Reshaping an antibody against a helix-hairpin-helix domain

A tryptophan sits in a helix crowded with charged side chains, flanked by arginines, with a lysine and a glutamate close by. It belongs to our target, a helix-hairpin-helix DNA-binding motif class 1 domain-containing protein from unclassified Acidobacteriota, and the binder is an antibody Fv. Every structure and outcome here is computed, with each effect judged by comparing predicted interfaces, and nothing is measured.

Target sequence: MRVTAIVLLIINLNTASVQQLQSLPGIGPALARRIVDFREKNHGFKRVEELLAVPGISEKRWRAIRDKVEVTPVGGNQAGVSGPHSPPRLLCELCEEGNITE

Starting antibody: VH: EVQLQESGPGLVQPSQSLSITCTVSGFSLSDYFIHWVRQSPGKGLEWLGVIYLGGITKYNAAFISRLSISKDNSKSQVFFKMNSLQTNDTAIYFCVRANIDDLTFDYWGQGTLVTVSA VL: DVLMTQTPLSLPVSLGDQASISCRSSQTLLDFEGEADVEWYLQKPGQSPKLLIYKTSNRASGVPDRFSGSGSGTDFTLKISRVEAADLGVYYCFQGLNSPPTFGGGTKLEIK

The two are predicted to dock like this:
Amino acid sequence: MRVTAIVLLIINLNTASVQQLQSLPGIGPALARRIVDFREKNHGFKRVEELLAVPGISEKRWRAIRDKVEVTPVGGNQAGVSGPHSPPRLLCELCEEGNITE
Amino acid sequence: EVQLQESGPGLVQPSQSLSITCTVSGFSLSDYFIHWVRQSPGKGLEWLGVIYLGGITKYNAAFISRLSISKDNSKSQVFFKMNSLQTNDTAIYFCVRANIDDLTFDYWGQGTLVTVSA
Amino acid sequence: DVLMTQTPLSLPVSLGDQASISCRSSQTLLDFEGEADVEWYLQKPGQSPKLLIYKTSNRASGVPDRFSGSGSGTDFTLKISRVEAADLGVYYCFQGLNSPPTFGGGTKLEIK
Repeated sequence: MRVTAIVLLIINLNTASVQQLQSLPGIGPALARRIVDFREKNHGFKRVEELLAVPGISEKRWRAIRDKVEVTPVGGNQAGVSGPHSPPRLLCELCEEGNITE
Repeated sequence: EVQLQESGPGLVQPSQSLSITCTVSGFSLSDYFIHWVRQSPGKGLEWLGVIYLGGITKYNAAFISRLSISKDNSKSQVFFKMNSLQTNDTAIYFCVRANIDDLTFDYWGQGTLVTVSA
Repeated sequence: DVLMTQTPLSLPVSLGDQASISCRSSQTLLDFEGEADVEWYLQKPGQSPKLLIYKTSNRASGVPDRFSGSGSGTDFTLKISRVEAADLGVYYCFQGLNSPPTFGGGTKLEIK
């Protein structure tokens, strides 16, 4: 029996390109560029909530994308493997590697 | 039990500042947004502003020059300050919890009446 | 600001009647996925507002099925199929898609 894994792509706000950010719901070229501008000015995102400080990111848009994004933890830990202060995410309901997209 | 309780001055004279403390229980301010809404005979329900989990704030543009929201998560308190009150600022002021998953206003404080009168 | 215009301002009914409350927005209220997104709140006398309907047609927890919401674009409706005494109060529509979030002016549901 073959199990088809459903993989949710998780975009890292601190490393994603403008093109990759546009794969997020409601994120066009202008908003994607504003996200990159914010991370360059502020030396990265420390929390996903900081998207709310980006001009044009509403609460509803933030809610729609919050589970599709991640940040690299301070101190070099990888959030996708098991962030030091984040619970492991199930990125795939049918596979063990659900957090591979980290 | 989720509860929000506003504590304010009741009566304020024109040009003075208003300070209201919202004390919450049954949940952590690190997990929920807190909005401020007022209700007046002239304008009904008006959204004033919000404080997010990490302390980022947004304000209604009509109030941004005179409104400040802050919080202390360890005291379970949110602080609302508005300067330069006029008589048309007479209203019931509410602190309101928003669920970060669906963004609805799921719990409201009972409100505190603020009367601005000479 | 998005203007939310409610009609009627006052709605006198007899218990058991059907009630219908209209809310019209000055701008289309569709999210980026094309879903209509209006909320309805009830404020009973002496109480704070309480959520009834979210995302136009979804009932909040504990809300009886005699309440229904519908609409799209700029026109939204709240219906109560059989008004009970507990339903009396002021109903507000609300949008949170555009900053600032805005409420309608209210519709008072009251006994004839």

Numbering runs sequentially along each chain. Antibody residues are marked heavy or light, and all others belong to the target. Each variant is made from the incumbent, the best design so far, and compared with it.

1. Problem: Is the interaction likely to be reinforced by heavy I56L with light D37Y? Solution: No, it is likely undermined, and the starting design stays. In that design, heavy Ile56 in CDR-H2 rests against target Glu50, and light Asp37 in CDR-L1 forms a salt bridge with Lys60. The variant cannot be placed reliably on the target. Losing that charge pair is a plausible cause, though the mutations are not tested separately.

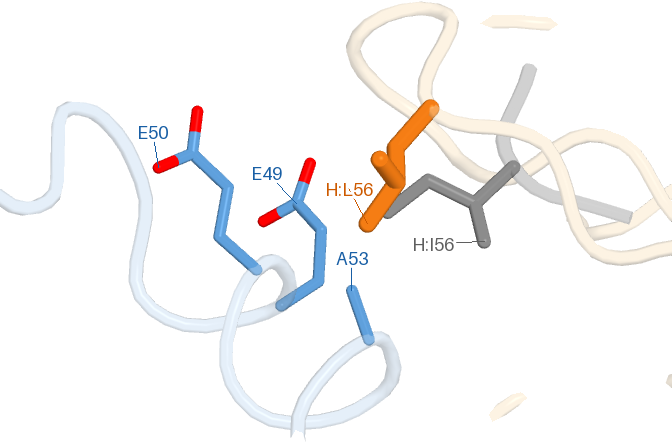
Heavy I56L near Glu49, Glu50 and Ala53, with the old side chain gray, the new one orange and target residues blue. Dashes in these pictures mark polar contacts in a single prediction; the text counts only contacts that most of the models share.

2. Problem: After heavy I100R and heavy L103R, is the antibody predicted to attach better? Solution: No, far less well, and both are dropped. In the incumbent's CDR-H3, the backbone of heavy Ile100 hydrogen-bonds to target Arg66, while heavy Leu103 lies against Glu59, Lys60 and Arg63. The variant finds no dependable binding position, perhaps because it adds positive charge opposite an already basic helix.

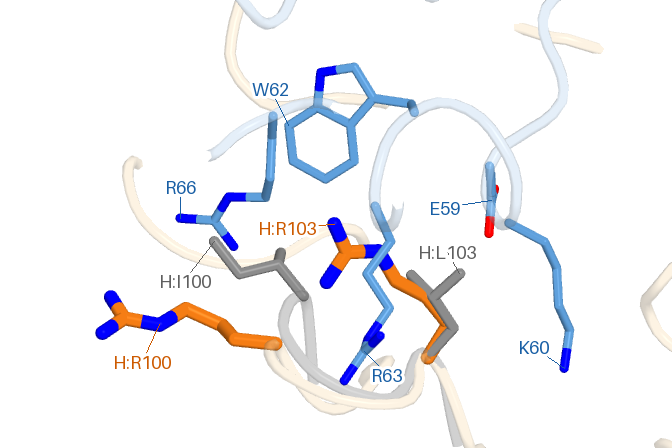
Heavy I100R and L103R, laid onto the earlier pose, with target Glu59, Lys60, Trp62, Arg63 and Arg66.

3. Problem: In which direction do heavy L103A and light L97F shift predicted affinity? Solution: Neither; it is likely about unchanged, so the incumbent stays. Heavy Ala103 still touches Lys60 and Arg63 but no longer reaches Glu59, which also loses its hydrogen bond from heavy Tyr52. In CDR-L3, light Phe97 keeps the leucine's contact with Lys60 and adds Arg61, plus a backbone hydrogen bond to Ser58. Gains and losses may cancel.

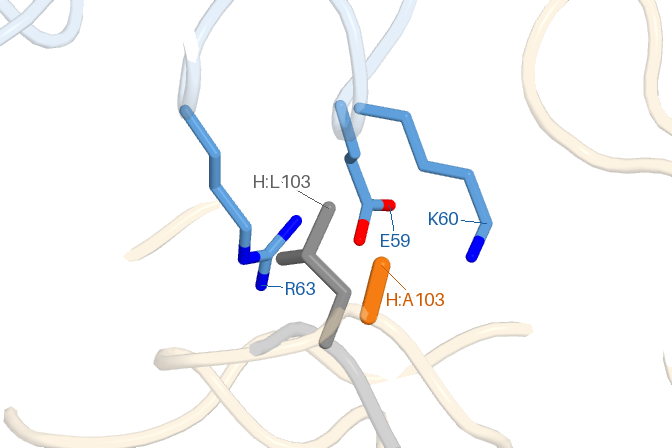
Heavy L103A beside target Glu59, Lys60 and Arg63.

4. Problem: How does heavy G54Y with light N98E compare with the incumbent? Solution: It probably outperforms it, and both mutations carry forward. In CDR-H2, heavy Tyr54 keeps the glycine's backbone hydrogen bond to Glu49 and lays its ring against Arg47 and Glu49, whose long side chains offer surface to an aromatic. Light position 98 in CDR-L3 has no lasting target contact before or after. That points toward the tyrosine without isolating it.

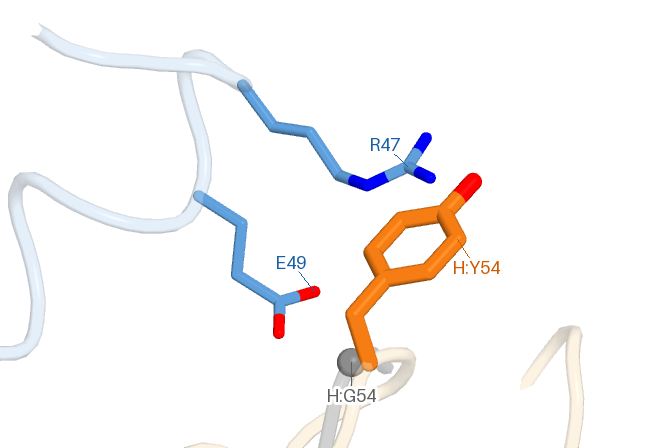
Heavy G54Y beside target Arg47 and Glu49.

5. Problem: For heavy L53T, which way does predicted binding move? Solution: There is no clear change, and the leucine stays. This CDR-H2 position hydrogen-bonds to Glu49 through its backbone with either residue. Threonine adds a side-chain hydrogen bond to the same glutamate, which may merely replace bonds to water.

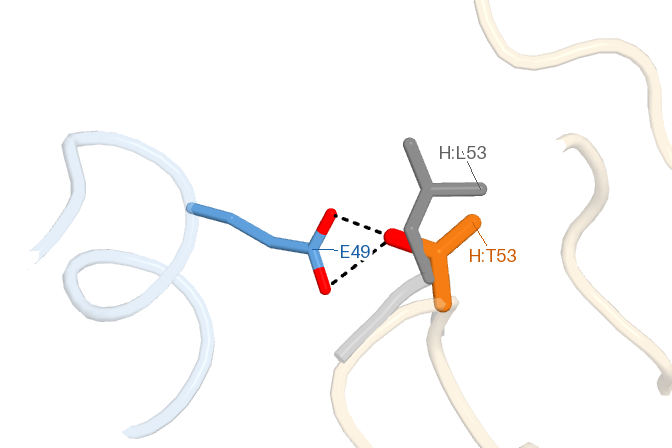
Heavy L53T beside target Glu49.

6. Problem: Would you expect heavy K58L to loosen the antibody's hold? Solution: Yes, the modelled hold loosens, so the mutation is discarded. Heavy Lys58 in CDR-H2 leans on target Leu52 and hydrogen-bonds to the backbone of Leu52 and Ile57. Leucine has no donor on its side chain and only grazes Leu52. New light-chain contacts with Pro25 and Lys60 apparently do not compensate.

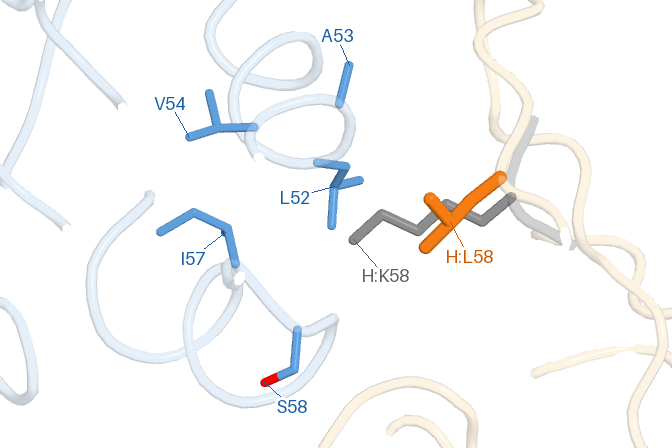
Heavy K58L with target Leu52, Ala53, Val54, Ile57 and Ser58.

7. Problem: Are heavy K58M and light K55Y likely to reinforce the interaction? Solution: No, they likely undermine it, and neither is kept. Methionine has much of lysine's reach, yet it loses the same hydrogen bonds and hardly meets Leu52. In CDR-L2, light Tyr55 removes a positive charge from near Arg63 but makes no stable contact. Both replacements of heavy Lys58 suggest that this stretch of target backbone wants a polar partner.

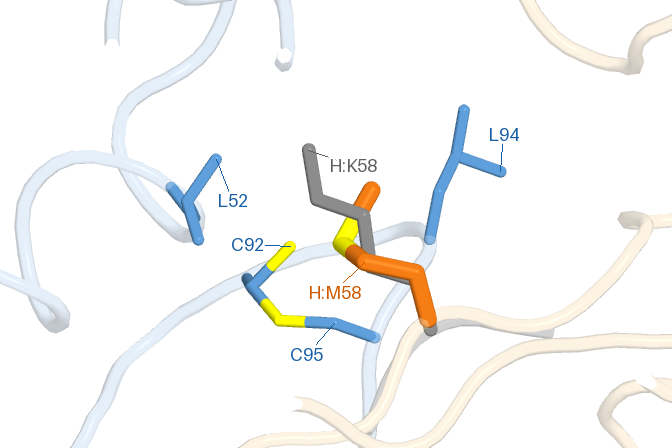
Heavy K58M, with the old binder laid onto the new pose, and target Leu52, Cys92, Leu94 and Cys95.

8. Problem: With heavy I56R and light L97A, is attachment predicted to improve? Solution: No, it is predicted to be far poorer, and the incumbent stands. Heavy Ile56 covers Glu49, Glu50 and Ala53, whereas arginine touches only Ala53 and pairs with neither glutamate. Light Ala97 just brushes Ser58 and Lys60, giving up the leucine's close fit against the lysine. Reduced packing at either position could be responsible.

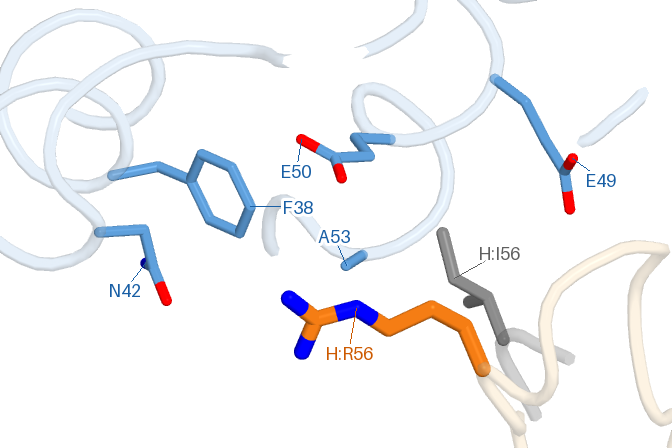
Heavy I56R with target Phe38, Asn42, Glu49, Glu50 and Ala53.

9. Problem: Which way does heavy V50L shift predicted affinity? Solution: Downward, by a large margin, so valine stays. Heavy Val50, at the start of CDR-H2, makes only glancing contact with Glu59, yet the leucine variant has no trustworthy pose. So faint a contact does not explain the drop; the larger side chain may crowd the antibody's own binding surface.

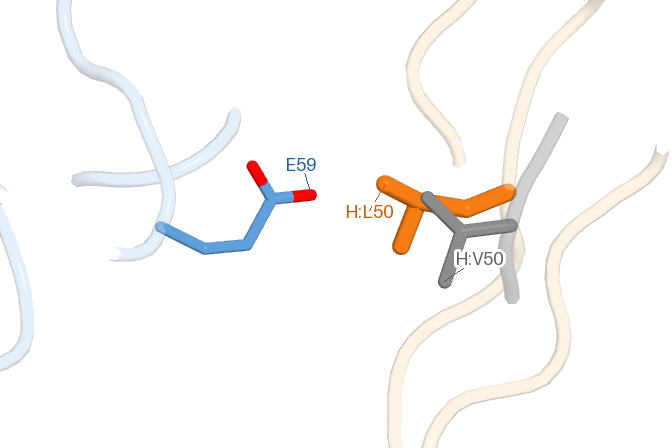
Heavy V50L beside target Glu59.

10. Problem: How does heavy L53R with heavy I56L fare against the incumbent? Solution: It probably outperforms it and becomes the new incumbent. Heavy Arg53 keeps the backbone hydrogen bond to Glu49 and adds a salt bridge there, despite sitting near positive Arg66. Heavy Leu56 trades Glu49 and Glu50 for Leu52 while retaining Ala53, a more hydrophobic setting. Light Leu97 also gains a backbone hydrogen bond to Ser58, and light Glu98 pairs with Arg61. Credit cannot be divided, but I56L, also present in variant 1, is evidently acceptable in this company.

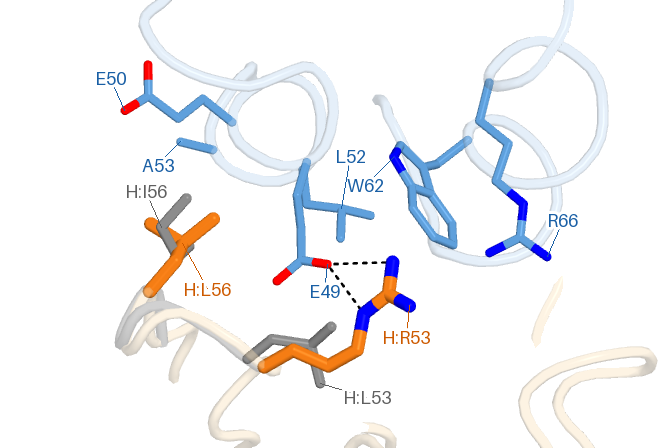
Heavy L53R and I56L with target Glu49, Glu50, Leu52, Ala53, Trp62 and Arg66.

11. Problem: For heavy D101G, what is the direction of any change in predicted binding? Solution: There is none to speak of, and the aspartate remains. The backbone hydrogen bond from this CDR-H3 position moves from Arg63 to Arg66. Meanwhile, heavy Leu103 reaches Trp62 and light Asp37 forms a salt bridge with Arg63. The interface seems able to adjust to the missing side chain.

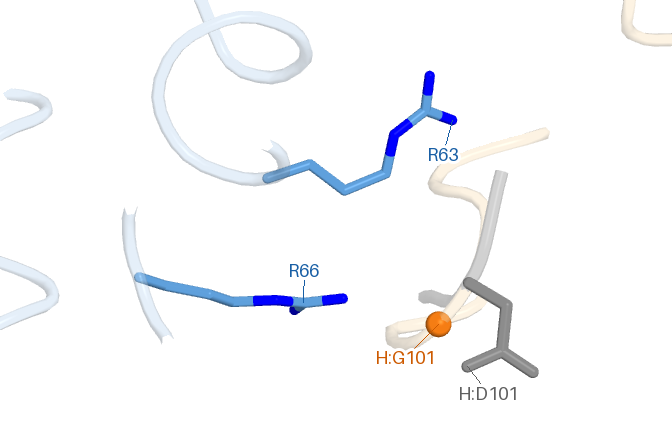
Heavy D101G beside target Arg63 and Arg66.

12. Problem: Would you expect heavy Y54E with heavy L56I to loosen the hold? Solution: Yes, it is predicted to loosen, and both are rejected. Heavy Glu54 gains a salt bridge with Arg47 and a backbone hydrogen bond to Glu49, but loses the ring's packing against Glu49. Heavy Ile56 keeps Ala53 and swaps Leu52 for Glu50. The new charge pair seems to be worth less than the combined packing given up.

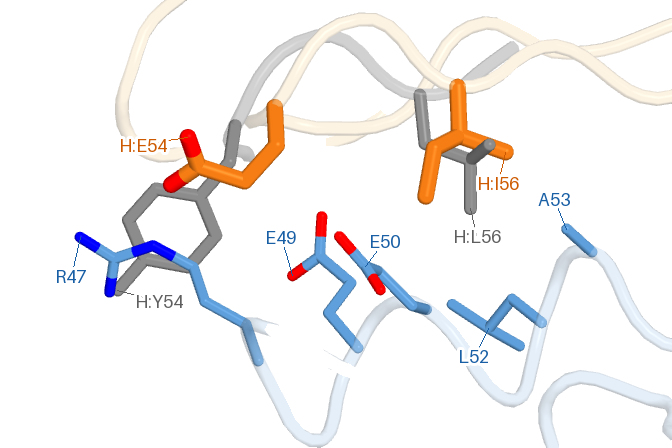
Heavy Y54E and L56I with target Arg47, Glu49, Glu50, Leu52 and Ala53.

13. Problem: Is the interaction likely to be reinforced by heavy R53H with light S99L? Solution: No, it is likely undermined severely, and the incumbent holds. Histidine, shorter than arginine and mostly neutral, scarcely reaches Glu49, losing both the salt bridge and the backbone hydrogen bond. In CDR-L3, light Leu99 settles against Ser58, which the serine only skims. The weakened contact with Glu49 is the more obvious suspect, but the leucine may contribute.

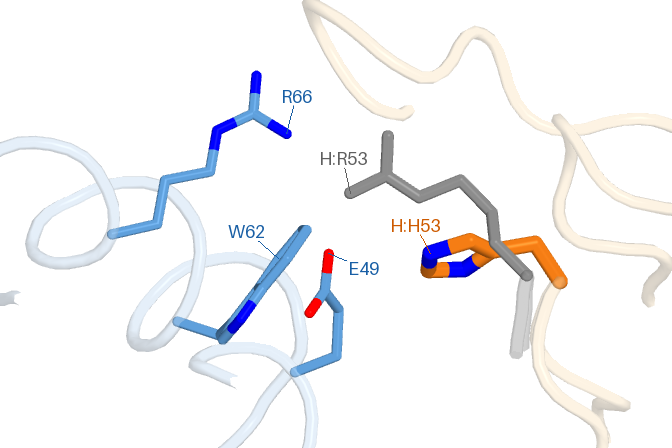
Heavy R53H with target Glu49, Trp62 and Arg66.

14. Problem: After light S99R, is the antibody predicted to attach better? Solution: Yes, it is, and this variant takes over. Where serine merely skims Ser58, light Arg99 forms a salt bridge with Glu59 and hydrogen-bonds to the backbone of Ile57. Heavy His35 loses its hydrogen bond to Glu59, and heavy Lys58 loses those to Leu52 and Ile57. The arginine appears to inherit part of their work, adding charge attraction as well, and this gain belongs to a single mutation.

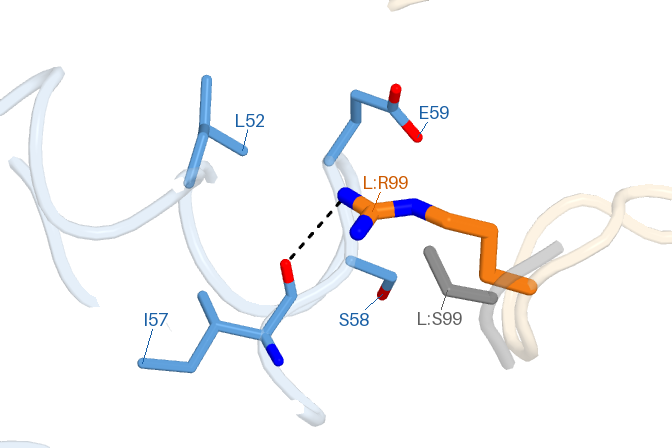
Light S99R with target Leu52, Ile57, Ser58 and Glu59.

15. Problem: In which direction do heavy Y52F and heavy Y54P shift predicted affinity? Solution: Downward; affinity likely drops, so both CDR-H2 tyrosines stay. Heavy Phe52 still lies against target Leu52 and Glu59 but lacks the hydroxyl that hydrogen-bonds to Glu59. Heavy Pro54 touches Glu49 but loses Arg47, and it also constrains the loop. Either change could account for the decline.

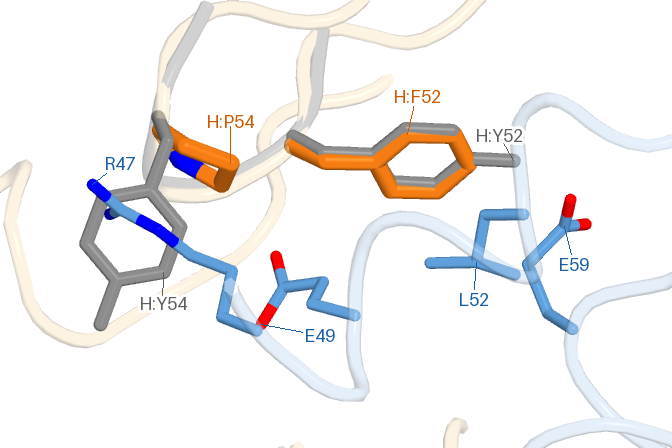
Heavy Y52F and Y54P with target Arg47, Glu49, Leu52 and Glu59.

The best design overall is variant 14, carrying heavy L53R, G54Y and I56L with light N98E and S99R. It has a confidently modelled interface and is predicted to bind far better than the start.

Final antibody: VH: EVQLQESGPGLVQPSQSLSITCTVSGFSLSDYFIHWVRQSPGKGLEWLGVIYRYGLTKYNAAFISRLSISKDNSKSQVFFKMNSLQTNDTAIYFCVRANIDDLTFDYWGQGTLVTVSA VL: DVLMTQTPLSLPVSLGDQASISCRSSQTLLDFEGEADVEWYLQKPGQSPKLLIYKTSNRASGVPDRFSGSGSGTDFTLKISRVEAADLGVYYCFQGLERPPTFGGGTKLEIK

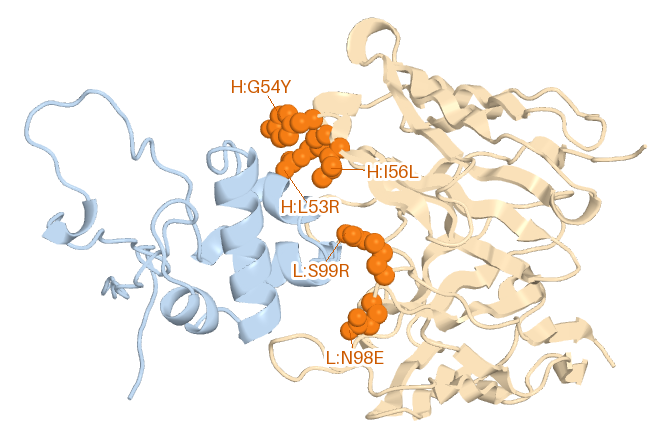
The final complex, with the target pale blue, the antibody pale orange and side chains that differ from the start as orange spheres.

So what does this target want? The predictions favor a matched partner for each of its central charges: heavy Arg53 for Glu49, light Arg99 and the hydroxyl of heavy Tyr52 for Glu59, and acidic light Asp37 and Glu39 for Lys60. They also favor a hydrogen-bond donor for the backbone of Ile57, supplied first by heavy Lys58 and finally by light Arg99.

Around those pairs, the models prefer rings and hydrophobic side chains. Heavy Tyr54 covers Arg47 and Glu49, heavy Leu56 meets Leu52 and Ala53, and light Leu97 lies along Lys60. Heavy Phe33, against Trp62, and light Phe32, against Pro25 and Ala64, are part of the final interface but were never varied. CDR-H3 holds Arg63 and Arg66 largely through its backbone, and tolerates glycine at heavy 101.

The predictions argue against enlarging heavy Val50 or making heavy 58 nonpolar while it serves the target's backbone. With less certainty, since these mutations come in pairs, they also discourage arginines in CDR-H3 facing the basic helix, arginine at heavy 56, histidine at heavy 53, and giving up the ring at heavy 54 or the bulk at light 97.